The site on this target, a DUF504 domain-containing protein from the TACK group, posed a problem of mixed chemistry. Acidic and basic side chains lay close together, with scattered nonpolar groups and a stretch of strand among them. A binder had to cover that surface without stranding a charge or placing it beside one of the same sign.

Target sequence: MVFTIRNFLNMLKWSKKENPSKYRIIYLSRGAPNDREELTADAITGIYSRGFEYERRGKKVYIPYHRIIKIENIETGEIVYKSVKHLGKY

Starting nanobody (VHH): QVQLVESGGGLVQAGGSLRLSCAASRRSSKLKIRAWFRQAPGKEREFVAKIYRTVGVATYGDSVKGRFTISRDNAEYLVYLQMDSLKPEDTAVYYCAANSNGLTTNSESYYDYWGQGTQVTVSS

The structures and outcomes described here are model predictions, untested by experiment. Numbering is sequential along each chain and follows no antibody scheme.

In the starting design, the binder's CDR3 ran along the target's Glu38 to Thr40 strand and reached Arg56 and Arg57. CDR2 lay against the target's Ser21, Lys22, Arg24 and Ile74, while Lys32 in CDR1 formed a salt bridge with the target's Asp42. All substitutions were in the binder, and each step was compared with the current lead, initially this design.

## Step 1: G102R and L103Y

In CDR3, Gly102 made a backbone-to-backbone hydrogen bond with the target's Thr40, and Leu103 packed against the target's Glu37, Leu39, Tyr54 and Arg56. Replacing them with arginine and tyrosine was predicted to impair binding severely. No reliable pose emerged. The added bulk may have crowded the strand pairing, though this step could not assign the damage to either substitution.

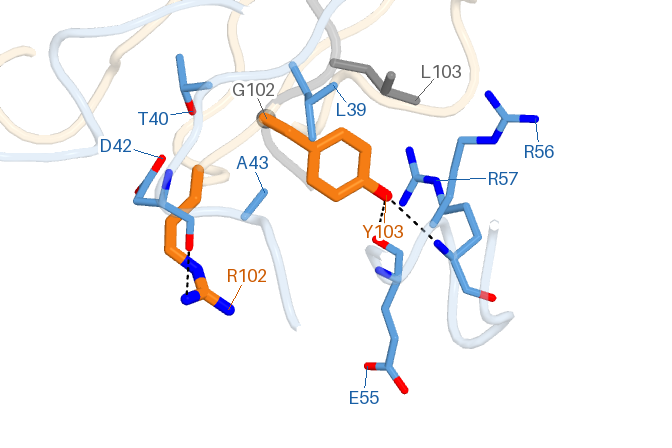
G102R and L103Y near the target's Leu39, Thr40 and Arg56, with old side chains gray, new ones orange and target residues blue. Dashes in these pictures mark polar contacts in a single prediction; the description keeps to bonds found in a majority of the models.

## Step 2: Y52L and Y110K

Tyr52 in CDR2 hydrogen-bonded to the target's Arg24 and Glu38 and rested on Thr40 and Ile74. Tyr110 in CDR3 covered the target's Pro33, Glu37 and Arg56 and hydrogen-bonded to Glu37. Leucine and lysine in their places were expected to hurt greatly. The complex could not be modelled with confidence, perhaps because neither replacement combined a flat ring with a hydroxyl.

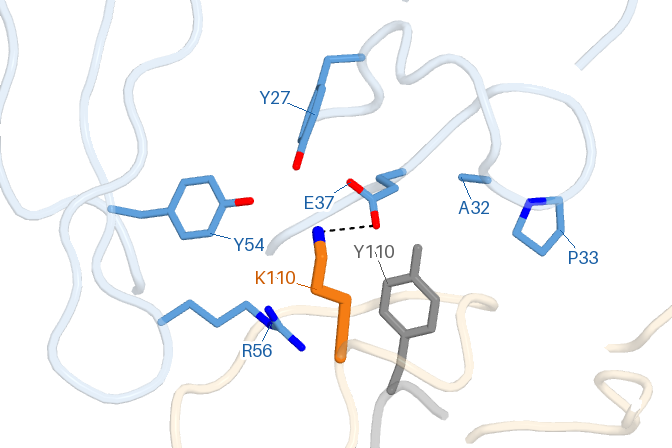
Y110K beside the target's Pro33, Glu37 and Arg56.

## Step 3: L103D and Y110I

Leu103 and Tyr110, which both leaned on the target's Glu37 and Arg56, became aspartate and isoleucine. This was predicted to impair binding, and the lead stayed unchanged. The pose was too uncertain to interpret, but adding a carboxylate near Glu37 while removing its hydrogen-bond partner was a plausible cost.

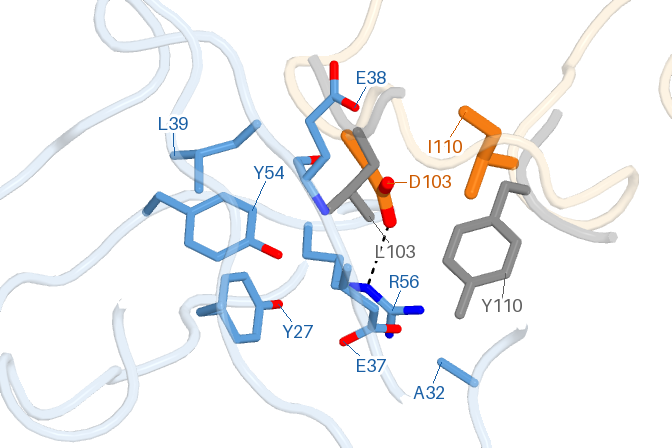
L103D and Y110I among the target's Glu37, Leu39, Tyr54 and Arg56.

## Step 4: V55I and S109E

Val55 in CDR2 packed on the target's Lys22, and Ser109 in CDR3 made a backbone hydrogen bond to the target's Arg57. Isoleucine and glutamate at these positions were predicted to improve binding, and both were carried forward in a new lead.

Ile55 reached the target's Ser21, Ile74 and Glu75 as well as Lys22, while Glu109 kept the backbone bond without forming a salt bridge. Elsewhere, Tyr52 lost its bond to the target's Glu38, Thr54 eased away from Ser21, and Leu103 left Glu37. The wider packing of isoleucine was a likely benefit, although neither substitution was tried alone.

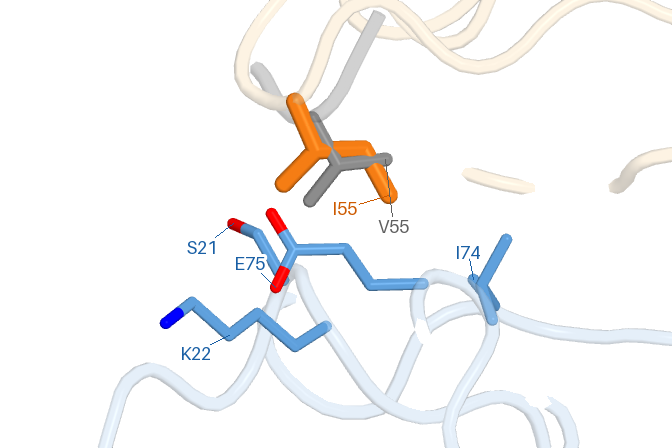
V55I beside the target's Ser21, Lys22, Ile74 and Glu75.

## Step 5: Y52V and I55Q

Tyr52 now bonded to the target's Arg24 and packed on Thr40 and Ile74, next to the patch covered by Ile55. A large impairment of binding was predicted when they became valine and glutamine. No dependable pose was found. Valine was probably too short to replace the ring, and polar glutamine may have suited Ile74 poorly.

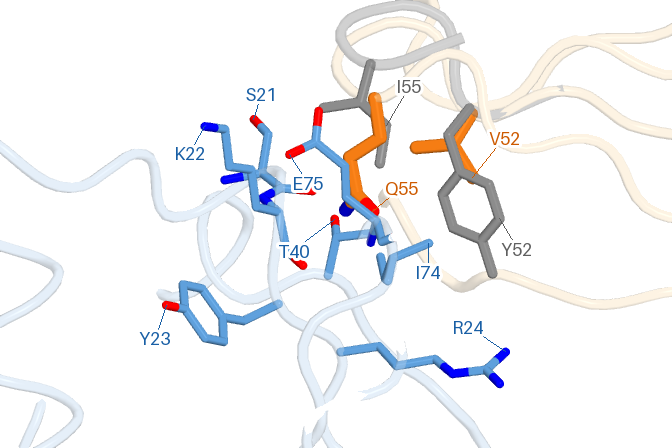
Y52V and I55Q overlaid on the earlier design's pose, near the target's Lys22, Arg24, Thr40 and Ile74.

## Step 6: L103D

Leu103, seated against the target's Leu39, Tyr54 and Arg56, was changed to aspartate on its own. The substitution was expected to hurt and was not kept.

Asp103 formed a salt bridge with the target's Arg56 but also sat near the like charge of Glu37. The binder's Lys50 was similarly divided, pairing with the target's Glu38 while approaching Arg24, and Thr104 gained packing on Glu38. The new ion pairs apparently could not repay the repulsion and the loss of leucine's nonpolar packing.

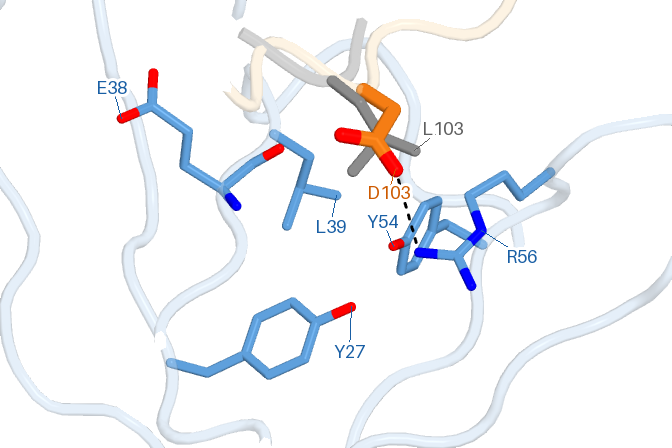
L103D beside the target's Leu39, Tyr54 and Arg56.

## Step 7: T104S and Y110S

Thr104 in CDR3 held the target's Glu38 through backbone pairing and a further hydrogen bond, while Tyr110 lay over the target's Pro33, Glu37 and Arg56. Serine at both positions was predicted to impair binding heavily, and the placement of the binder became uncertain. Serine retained a hydroxyl, but at position 110 it probably lacked both the reach and the surface of tyrosine.

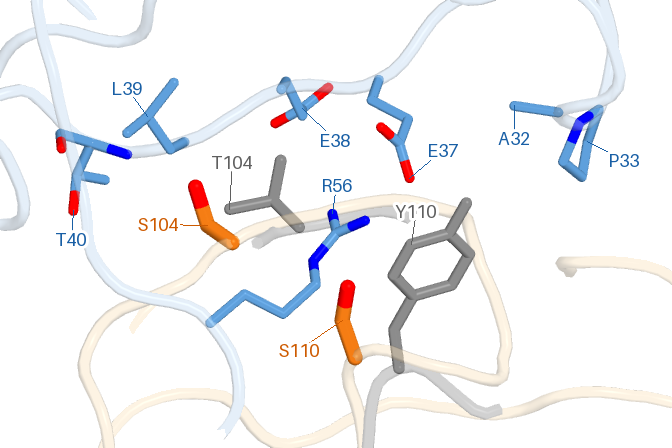
T104S and Y110S near the target's Pro33, Glu37, Glu38 and Arg56.

## Step 8: L103W and Y110R

Leu103 and Tyr110, which shared the target's Arg56, were replaced by tryptophan and arginine. The pair was expected to hurt badly and gave no trustworthy pose. The indole may have been too large for the leucine's seat, and the arginine could have brought positive charge toward Arg56.

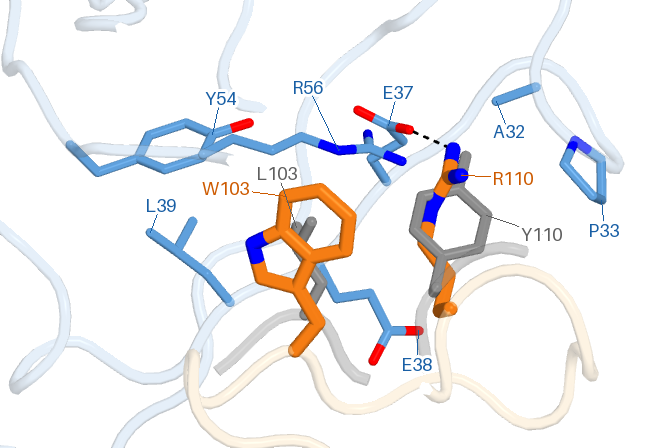
L103W and Y110R near the target's Pro33, Glu37, Leu39, Tyr54 and Arg56.

## Step 9: T54K and T104S

Thr54 in CDR2, which only grazed the target's Ser21, became lysine, and Thr104, bonded to the target's Glu38, became serine. Together they were predicted to impair binding.

Lys54 packed on Ser21 and Ser104 preserved the hydrogen bonds, but the binder's Leu103 lost contact with the target's Leu39. Threonine's methyl group may have steadied the loop, or the lysine may have been unwelcome near the target's Lys22. The step did not separate these possibilities.

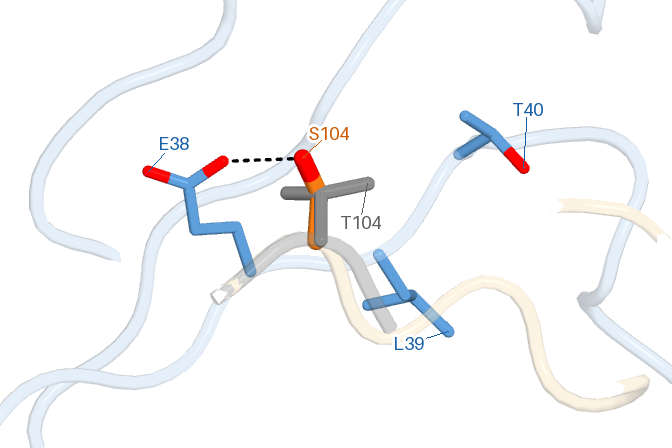
T104S beside the target's Glu38, Leu39 and Thr40.

## Step 10: L103Y

Tyrosine alone replaced Leu103 against the target's Leu39, Tyr54 and Arg56. Binding was predicted to be strongly impaired, with no credible pose. This substitution could therefore have accounted for step 1 without G102R, which remained untested alone. Together with the aspartate result, it suggested a seat that favored a nonpolar side chain of limited size.

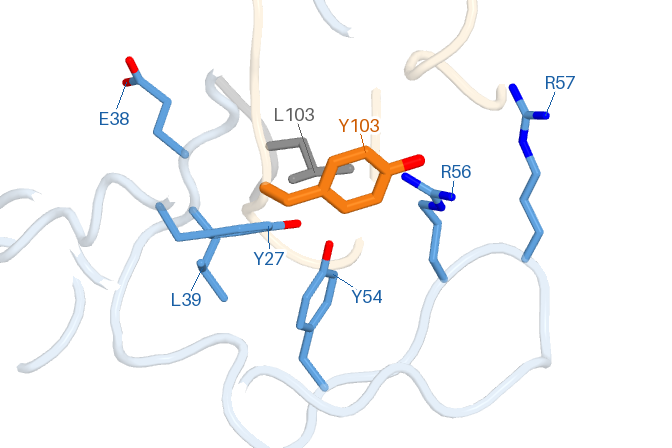
L103Y beside the target's Leu39, Tyr54 and Arg56.

## Step 11: Y110R

Tyr110, with its packing on the target's Pro33, Glu37 and Arg56 and its hydrogen bond to Glu37, was exchanged for arginine alone. This was expected to hurt, and tyrosine stayed.

Arg110 packed on Glu37 and formed a salt bridge with it, but gave up Pro33 and came close to the positive Arg56. The binder's Leu103 shifted from the target's Leu39 to Glu37, while Thr104 and Thr105 picked up Leu39 and Glu38, respectively. A neutral ring seemed better suited to lying between opposite charges.

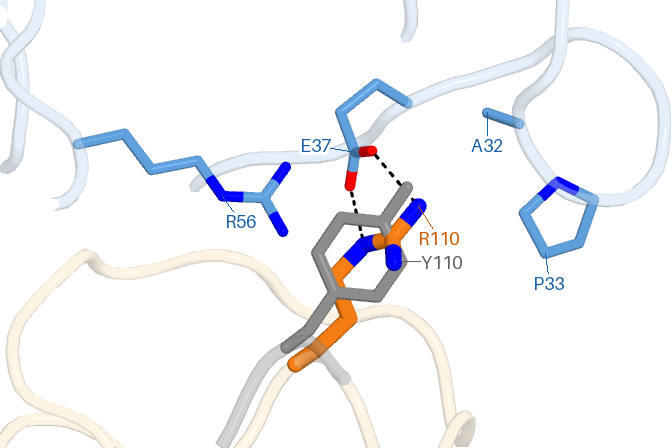
Y110R beside the target's Pro33, Glu37 and Arg56.

## Step 12: I55V and E109Y

Ile55, which spanned the target's Ser21, Lys22, Ile74 and Glu75, reverted to valine, and Glu109, backbone-bonded to the target's Arg57, became tyrosine. The combination was predicted to impair binding.

Val55 touched only Lys22, while Tyr109 kept the backbone bond. The binder's Tyr52 regained its bond to the target's Glu38, Lys50 paired with that same glutamate, and Thr54 settled back on Ser21, evidently without compensating. This fitted a benefit from isoleucine's extra reach, but a contribution from the charge of Glu109 could not be excluded.

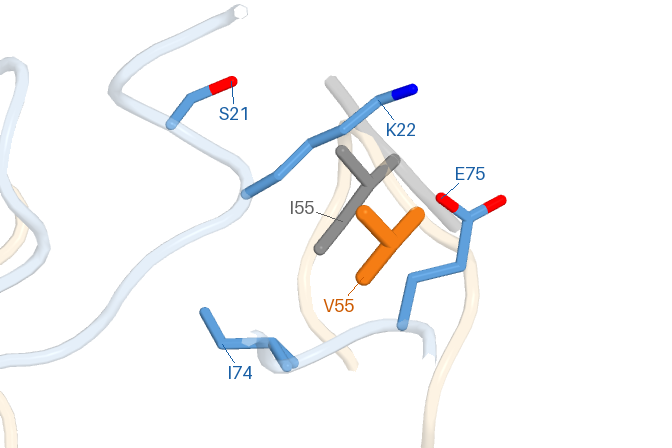
I55V beside the target's Ser21, Lys22, Ile74 and Glu75.

## Step 13: L103V and T105L

Leu103 was shortened to valine at its seat on the target's Leu39, Tyr54 and Arg56, and Thr105, a CDR3 residue with no lasting target contact, became leucine. These substitutions were expected to hurt considerably and left the pose unresolved. Valine may have fallen short of the seat, but the effect of Leu105 could not be judged separately.

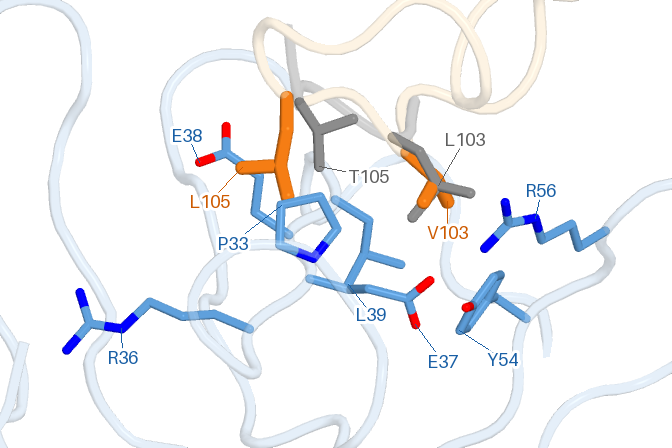
L103V and T105L near the target's Pro33, Glu37, Leu39, Tyr54 and Arg56.

## Step 14: Y52V and T104R

Valine replaced Tyr52, the partner of the target's Arg24, Thr40 and Ile74, and arginine replaced Thr104, the partner of the target's Glu38. The change was predicted to impair binding sharply. Without a reliable pose, there was no evidence that arginine paired with Glu38, and losing the tyrosine might alone have explained the result.

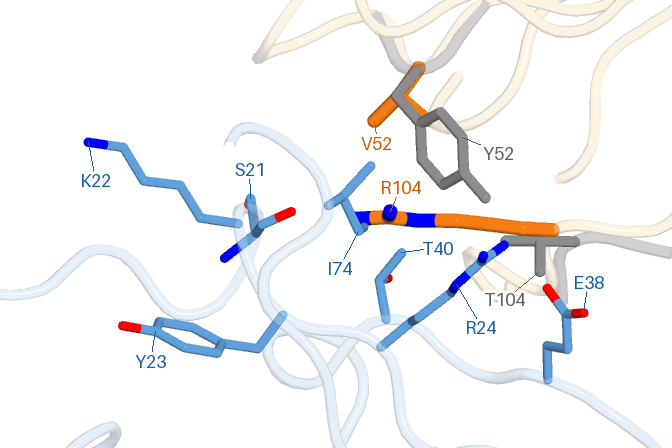
Y52V and T104R overlaid on the earlier design's pose, near the target's Arg24, Glu38, Thr40 and Ile74.

## Step 15: N101G

Asn101 in CDR3 only brushed the target's Leu39, Ala43, Glu55 and Arg56. Glycine there was expected to hurt, so asparagine was retained.

Gly101 made faint contact with the target's Ala43, Tyr54 and Glu55. The binder's Thr104 gained packing on Glu38, but Leu103 again came off the target's Leu39. Glycine's flexibility may have loosened a loop that asparagine had helped to shape.

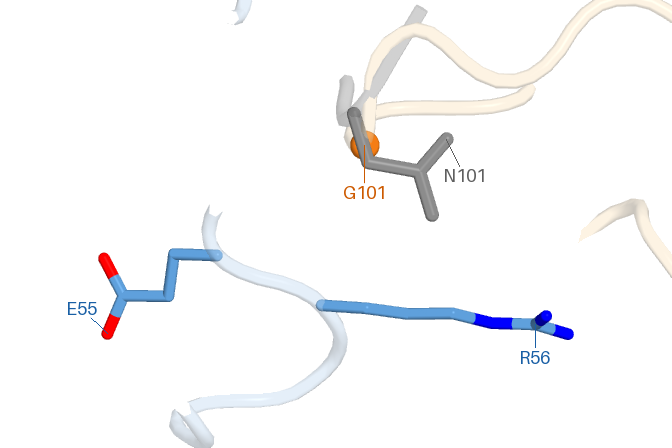
N101G near the target's Glu55 and Arg56.

## Step 16: Y52R and T54K

Tyr52, bonded to the target's Arg24 and packed on Thr40 and Ile74, became arginine, while Thr54, at the edge of the target's Ser21, became lysine. A severe impairment of binding was predicted, and no convincing pose remained. Beyond removing the ring, the pair added positive charge near the target's Lys22 and Arg24, which probably repelled it.

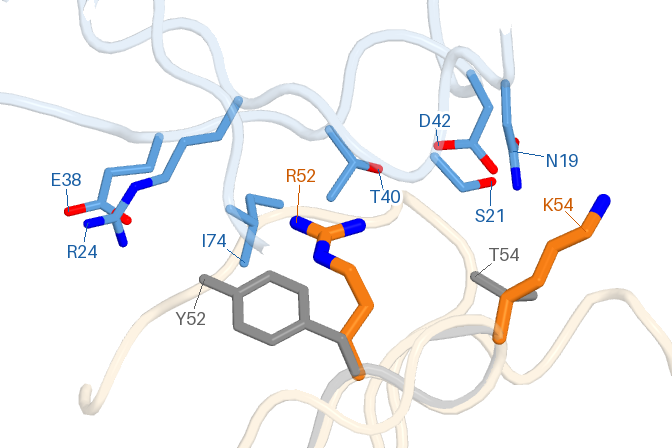
Y52R and T54K overlaid on the earlier design's pose, near the target's Ser21, Arg24, Glu38 and Ile74.

## Step 17: T105M

Thr105, which had no persistent contact with the target, was replaced by methionine. This was predicted to improve binding greatly, and the variant became the current lead.

Met105 packed on the target's Pro33, Glu37 and Glu38, although the binder's Tyr52 lost its contact with Thr40. The long, flexible, uncharged side chain probably covered the proline ring and the glutamates' methylene groups without disturbing the charge balance. Leucine here had been tried only with L103V, so whether methionine was uniquely suitable remained open.

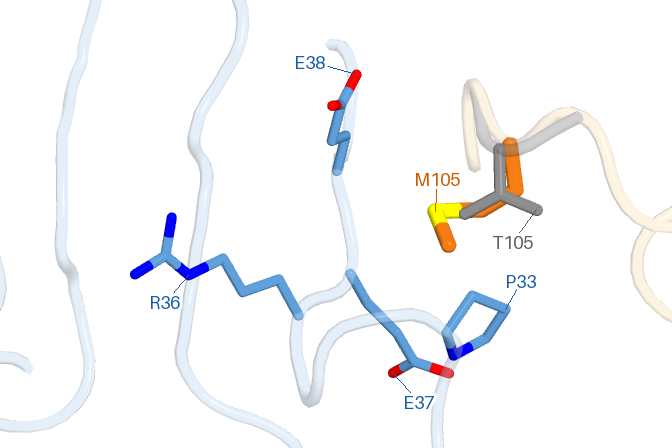
T105M beside the target's Pro33, Arg36, Glu37 and Glu38.

## What the site favored

The best design carried V55I, S109E and T105M. Its interface was modelled with confidence, and it was predicted to bind far better than the start.

Final sequence: QVQLVESGGGLVQAGGSLRLSCAASRRSSKLKIRAWFRQAPGKEREFVAKIYRTIGVATYGDSVKGRFTISRDNAEYLVYLQMDSLKPEDTAVYYCAANSNGLTMNSEEYYDYWGQGTQVTVSS

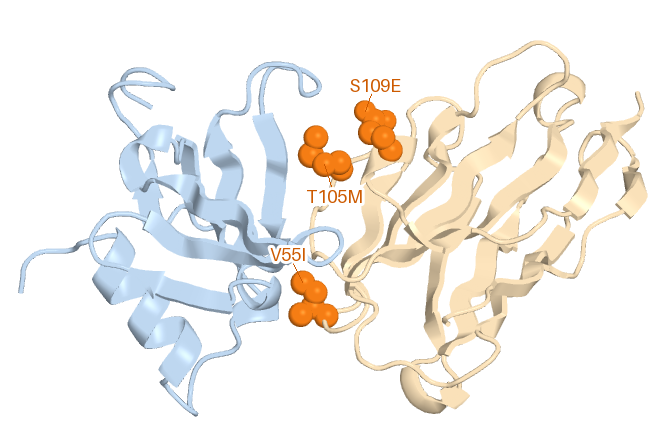
The final complex, with the target pale blue, the binder pale orange and the side chains that differ from the start as orange spheres.

The predictions favored a CDR3 whose Gly102 and Thr104 paired with the target's backbone at Thr40 and Glu38, with Asn101 retained beside them. Around that pairing they favored uncharged side chains of the right shape: leucine at 103 against the target's Leu39, Tyr54 and Arg56, methionine at 105 over Pro33, Glu37 and Glu38, and tyrosine at 110 between Glu37 and Arg56.

In CDR2, they favored tyrosine at 52, bonded to the target's Arg24, and isoleucine at 55, reaching Lys22 and Ile74, though neither position was varied alone. The binder's Lys32 and Asp112 kept salt bridges with the target's Asp42 and Arg57 but were never substituted. Position 109 held Arg57 through the backbone, leaving its side-chain preference unsettled.

The models disfavored aromatic bulk or negative charge at 103, glycine at 101 and every variant lacking Tyr52 or Tyr110. A new salt bridge was not predicted to pay when it displaced packing and sat beside a like charge. The clearest predicted gain came from extending an uncharged side chain from an idle position onto nearby target surface.